# Design review of a nanobody against a Streptomyces antibiotic biosynthesis monooxygenase

The target is an antibiotic biosynthesis monooxygenase from Streptomyces, or possibly one domain of it.

Target sequence: MKVRDGCAEAFERTWRDAAAMTSDYPGALAQTMLRSPDDPLRYTITADWDSRENLAKYQLSEDRKALSATLDQLRESATKSLLDVVAHIGSSTASTTKGTVGT

Starting nanobody, numbered sequentially along the chain: EVQLVESGGGTVQPGGSLRLSCEVSGTSGSILSVGWDRQAPGKQRELVATIIGGSFTEYADSVKGRFAISRDKDKNTVYLEMNNLKPEDTAVYYCDVRALSRGRRGASHSWGQGTQVTVSS

The predicted pose of the binder on its target:
Amino acid sequence: MKVRDGCAEAFERTWRDAAAMTSDYPGALAQTMLRSPDDPLRYTITADWDSRENLAKYQLSEDRKALSATLDQLRESATKSLLDVVAHIGSSTASTTKGTVGT
Amino acid sequence: EVQLVESGGGTVQPGGSLRLSCEVSGTSGSILSVGWDRQAPGKQRELVATIIGGSFTEYADSVKGRFAISRDKDKNTVYLEMNNLKPEDTAVYYCDVRALSRGRRGASHSWGQGTQVTVSS
């Protein structure tokens, strides 16, 4: 997604408000907003759903319609992809040592 | 259900000022945007001013520098200060709200019944 100049704060707040509500929908697993370190107006949003059926029900909802219409006022462009999860590998929730490991 | 009550319309001479108010109640979830539309006789409804995400404001080109939108978070009230009014500003002005419903039945996009603004000598 490319956010309009001057709209980043409103875009993030709008998305955060909607994401909290979306997490109450059946089948919503996780949502993440990412921003490019090299372009502060370029965002990527991922959303994980337990099934295509539950995603489709949300996509037809009035909440999704309101969110899409509102975000469209704040962005220049967006692209969407539907992807199946082939693998997901997480780390422990215990404390991790942060650092860059060189080779 | 969302309820919108507009007030502050009236008749003024060119160059005059008015302040519109919209009281918003009955929202089930977060308000995503609040603003004002207008519809002049024989014309399509157009966006006048909006506050999006609580922080970004946008105005129609025809009103920039003359109109100011604001919101009182404590009262859930939206204001439109209209200055240097012109005859072309004559229209019915509608409060325009988008809000999350938390999956409940109800419109996500709501308008009030409107308030008349007339600018004439």

Every structure and binding outcome described here is a computational prediction, not a measurement.

## CDR3 near target D63 and CDR2 near target A10

The first step is S101D in the binder's CDR3, where serine hydrogen-bonds to target D63 through both backbone and side chain. The change is predicted to impair binding severely, so the starting design remains the running best. The variant cannot be placed reliably on the target, leaving no contacts to inspect. Repulsion between the new carboxylate and target D63, with loss of the hydroxyl donor, is a likely cause.

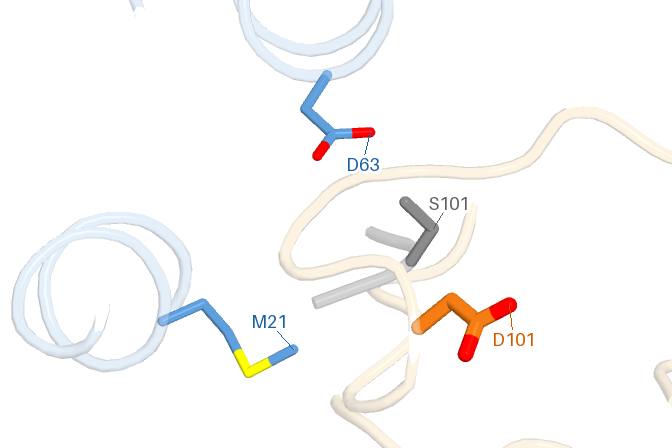
S101D is shown with the old side chain in gray, the new one in orange, and target M21 and D63 in blue. Each close-up shows one of several predicted models, with close polar atoms joined by dashes; the text goes by what most predictions agree on, which may be fewer bonds.

In CDR2, S55V replaces a serine that only grazes target E9 and A10. Binding is predicted to improve, and V55 joins the running best. Valine rests against target E9, A10 and R13, while binder S108 gains contact with target A66. A compact nonpolar group probably suits this helical patch, formed by an alanine and the hydrocarbon stems of its charged neighbours.

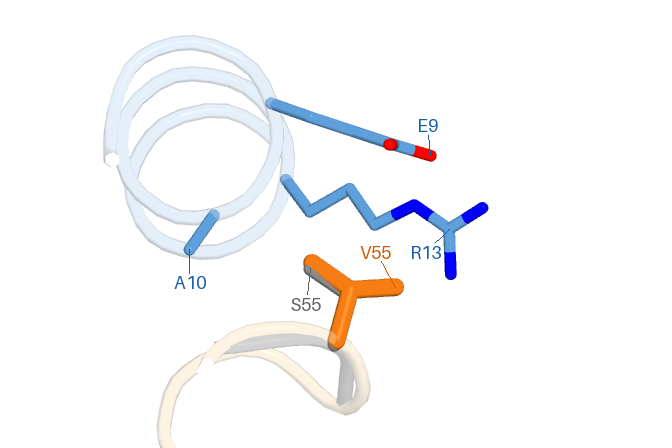
S55V is shown with target E9, A10 and R13.

The next change, S108H, alters a CDR3 serine that hydrogen-bonds to target E62 and lies against both E62 and A66. It is predicted to impair binding and is dropped. Histidine still touches those residues and adds a hydrogen bond to target D63, but the bond to E62 disappears, and binder L32 loses target A66. The new bond apparently does not repay these losses.

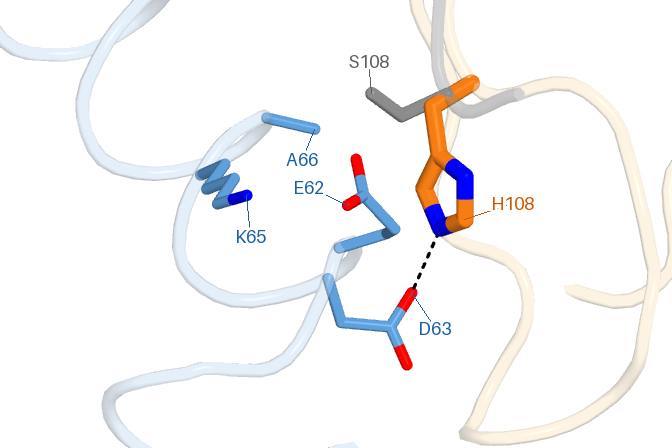
S108H is shown with target E62, D63, K65 and A66.

G53Y puts an aromatic ring on a CDR2 glycine that lightly brushes target A10, R13 and T14. The step is predicted to impair binding greatly, and glycine stays. No dependable model of the complex emerges. Tyrosine may be too bulky here, or the loop may need glycine's backbone freedom.

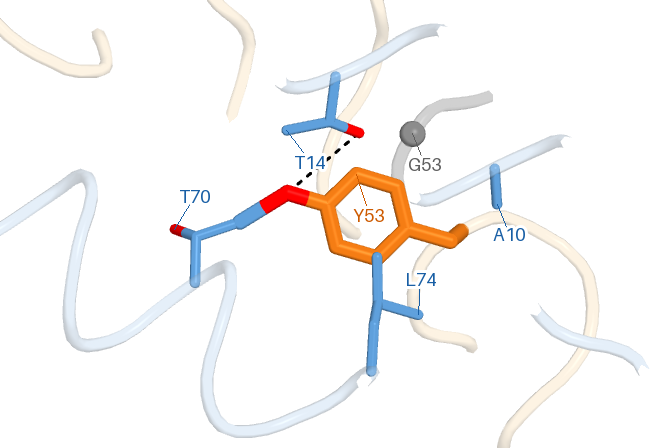
G53Y is shown with target A10, T14, T70 and L74.

## CDR3 near target E62

G106E adds an acidic side chain where the binder's glycine makes only glancing contact with target E62. This is predicted to improve binding, so the running best now carries V55 and E106. Glutamate's contact with target E62 is just as marginal, and the contacts do not explain the gain.

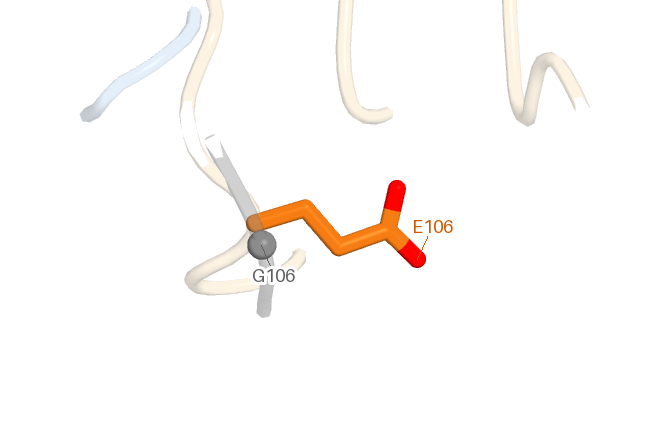
G106E is shown alone, with no target residue near enough to draw.

## CDR2 facing target R4, C7 and E9

Binder F56 lies against target C7 and L74, and F56I exchanges its ring for a branched aliphatic group. The change is predicted to impair binding sharply and is not kept. Isoleucine retains both partners, but binder V55 loses target E9 and R13, and binder R98 loses its hydrogen bond to target Q73. New contacts from binder L100 to target D17 and from binder S108 to the backbone of target E62 do not compensate. Branching next to the backbone may shift how the nanobody sits.

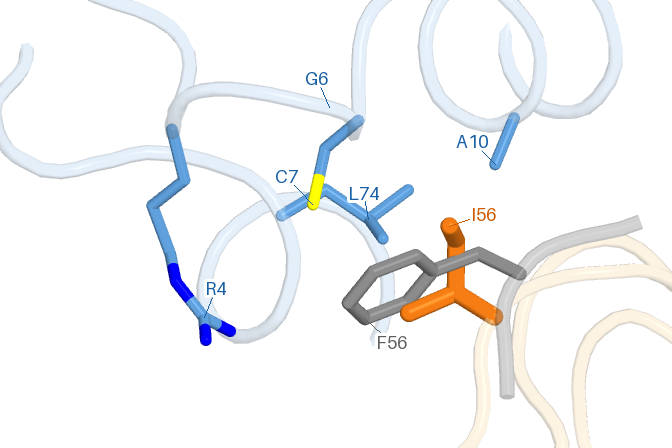
F56I is shown with target R4, G6, C7, A10 and L74.

V55E places a charge where the binder's valine covers target E9, A10 and R13. Since it is predicted to impair binding, valine remains. Of those partners, glutamate keeps only E9, whose negative charge is now close to its own. Repulsion and lost nonpolar contact probably both contribute.

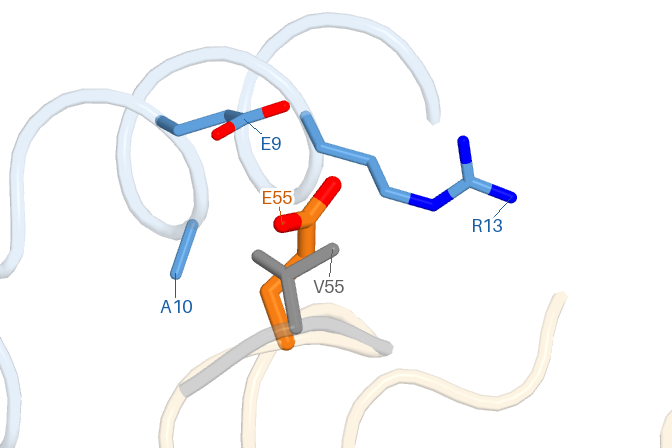
V55E is shown with target E9, A10 and R13.

The following step, E58I, replaces the binder glutamate that forms a salt bridge with target R4. It is predicted to impair binding by a large margin and is discarded. Isoleucine merely skims target Q73, and binder R98 loses contact with target A66. The likely cost is the charge pair, which a hydrocarbon cannot reproduce.

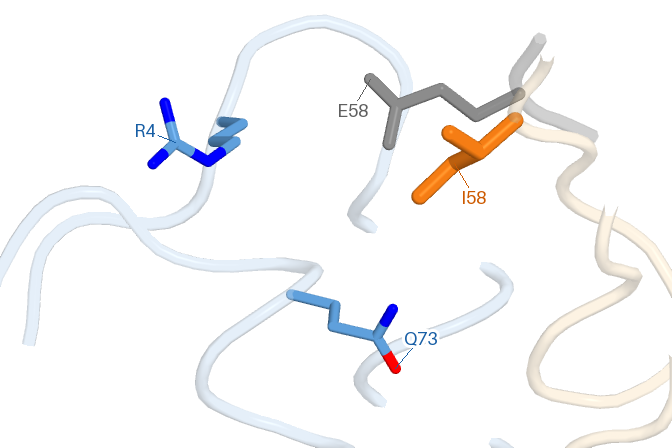
E58I is shown with target R4 and Q73.

V55F enlarges the binder side chain resting on target E9, A10 and R13. The prediction is that it impairs binding, and the running best is unchanged. Phenylalanine reaches the same residues and binder F56 gains target A10, but binder R98 loses target A66. The patch seems to favor a compact group, perhaps because a ring disturbs the fit elsewhere.

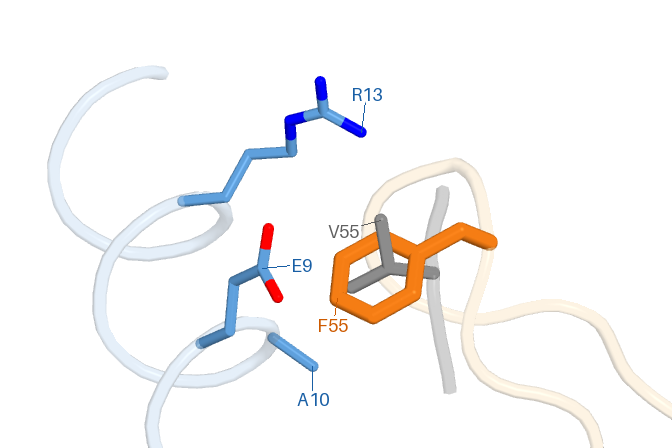
V55F is shown with target E9, A10 and R13.

## CDR3 between target M21 and D63

S101T adds a methyl group to the binder serine whose backbone and hydroxyl bond to target D63. Predicted binding improves, and T101 is carried forward with V55 and E106. Threonine preserves those bonds, and binder S108 gains a hydrogen bond to the backbone of target E62. The methyl may steady the loop while leaving the hydroxyl in place.

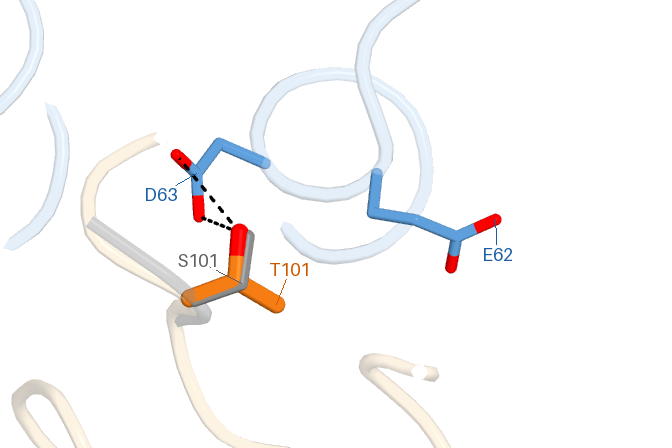
S101T is shown with target E62 and D63.

T101N then substitutes an amide for the threonine bonded to target D63. This step is predicted to impair binding, so threonine stays. Asparagine keeps only the backbone bond, and binder S108 loses its bond to the backbone of target E62. Taken together, the variants at binder position 101 suggest that a short hydroxyl side chain has the reach and geometry that target D63 needs.

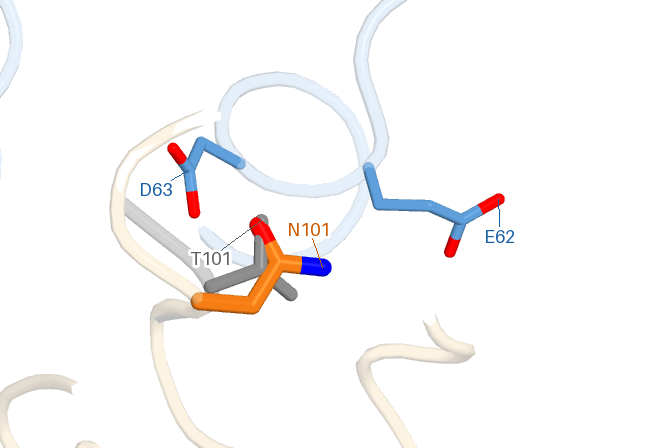
T101N is shown with target E62 and D63.

Binder L100 nestles against target A18, M21 and D63, and L100M gives it an unbranched chain. Predicted binding is essentially unchanged, and leucine is retained. Methionine meets the same residues, although binder S108 loses target A66. Its flexibility probably lets it fill much the same space.

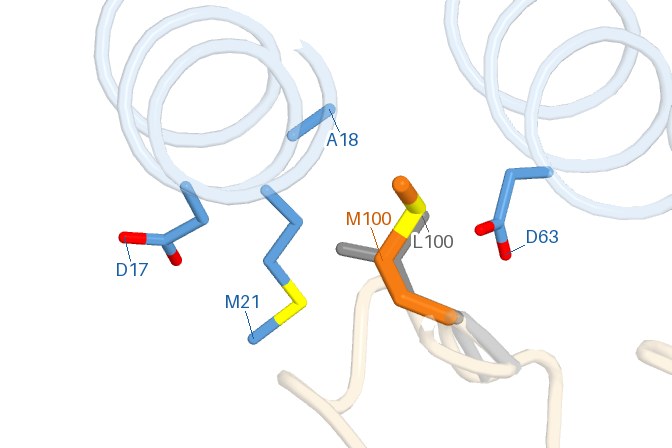
L100M is shown with target D17, A18, M21 and D63.

## CDR2 at target L74 and CDR3 at target E62 and M21

F56L replaces the binder ring that touches target C7 and L74 with leucine. Binding is predicted to stay about the same, and the running best keeps phenylalanine. Leucine holds target C7 and trades L74 for A10. Aromaticity therefore looks dispensable, which supports side-chain shape as the explanation for isoleucine's penalty.

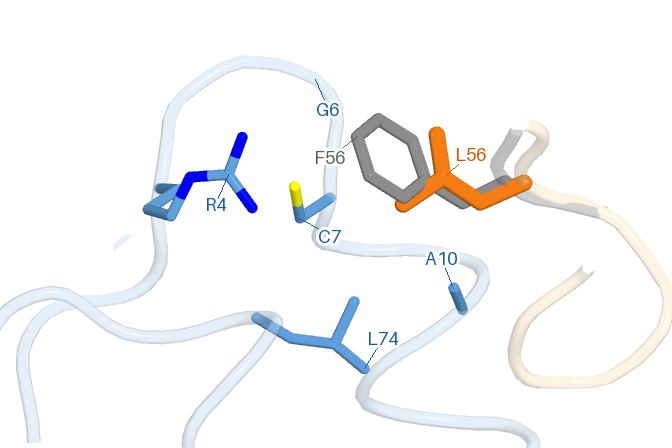
F56L is shown with target R4, G6, C7, A10 and L74.

With S108I, the binder gives up a serine that contacts target A66 and hydrogen-bonds to both the side chain and backbone of target E62. The change is predicted to impair binding and is set aside. Isoleucine leans on target E62, K65 and A66 without those bonds. Binder R98 gains a hydrogen bond to target T70, while binder L32 loses target T14. As with histidine, broader contact seems a poor substitute for bonding to target E62.

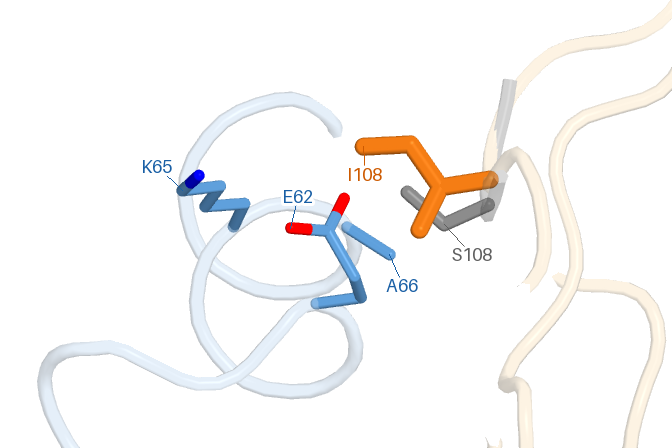
S108I is shown with target E62, K65 and A66.

L100I moves the branch point of the binder leucine seated against target A18, M21 and D63. It is predicted to impair binding strongly, and leucine stays. Isoleucine keeps the same partners, and the only loss is between binder L32 and target T14, so the contacts hardly explain the size of the effect. Because methionine is tolerated, branching beside the backbone may be what strains the fit.

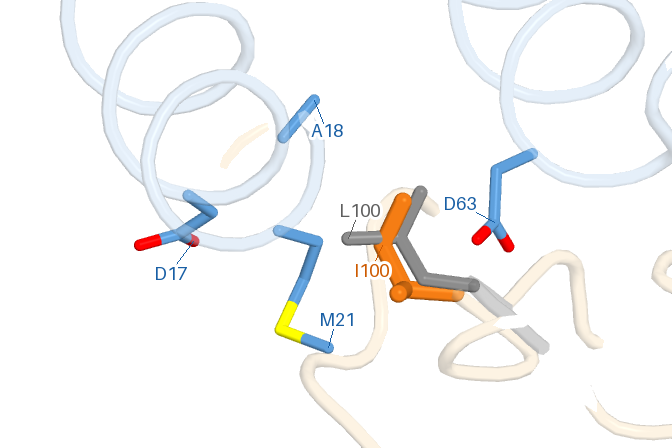
L100I is shown with target D17, A18, M21 and D63.

I52V shortens a CDR2 side chain that meets target Q73 and L74. The step leaves predicted binding about level and is not adopted. Valine keeps target L74 but no longer reaches Q73, suggesting that the latter contact contributes little.

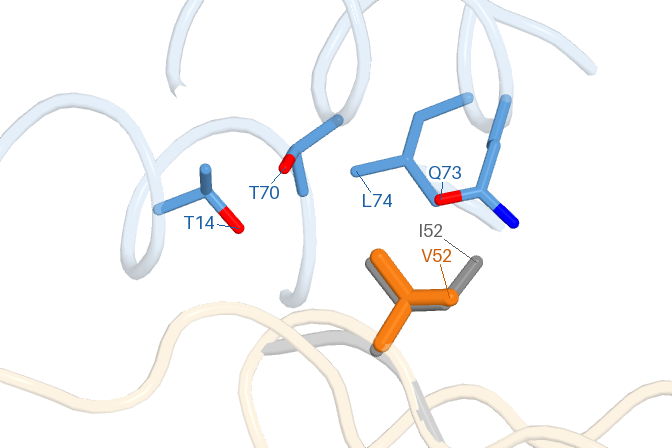
I52V is shown with target T14, T70, Q73 and L74.

## The whole interface

The overall best design combines S55V, S101T and G106E. It is predicted to bind far better than the starting nanobody, and its interface is modelled with confidence.

Final sequence: EVQLVESGGGTVQPGGSLRLSCEVSGTSGSILSVGWDRQAPGKQRELVATIIGGVFTEYADSVKGRFAISRDKDKNTVYLEMNNLKPEDTAVYYCDVRALTRGRREASHSWGQGTQVTVSS

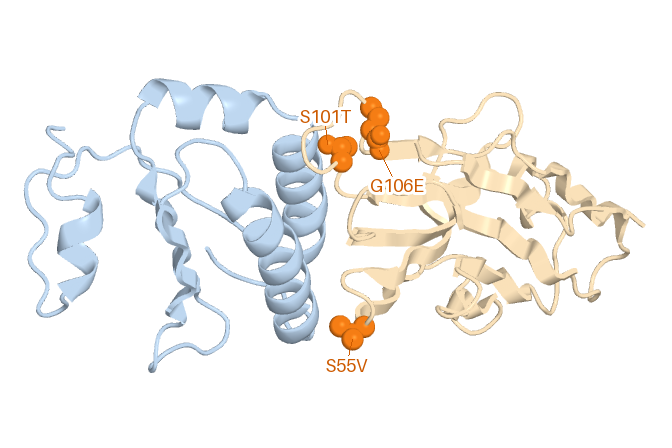
The final complex is shown with the target in pale blue, the binder in pale orange, and the side chains changed from the start as orange spheres.

The predictions favor short hydroxyl side chains facing the target's acidic pair: threonine at binder 101 for target D63, and serine at binder 108 for target E62. The backbones of binder R102 and G103 also bond to target D63. Glutamate is favored at binder 106, for reasons the contacts leave open.

The nonpolar sites appear sensitive to shape. On the binder, the predictions favor valine at 55 over target A10, phenylalanine or leucine at 56 by target C7, isoleucine or valine at 52 by target L74, and leucine or methionine at 100 by target A18 and M21. They also favor keeping binder E58 paired with target R4. Binder S30, L32 and R98 contact the target too, but no step tests them.

The models argue against acidic residues at binder 55 or 101, an amide at 101, aromatic bulk at 53 or 55, isoleucine at 56, 58 or 100, and larger residues at 108 that give up hydrogen bonding to target E62.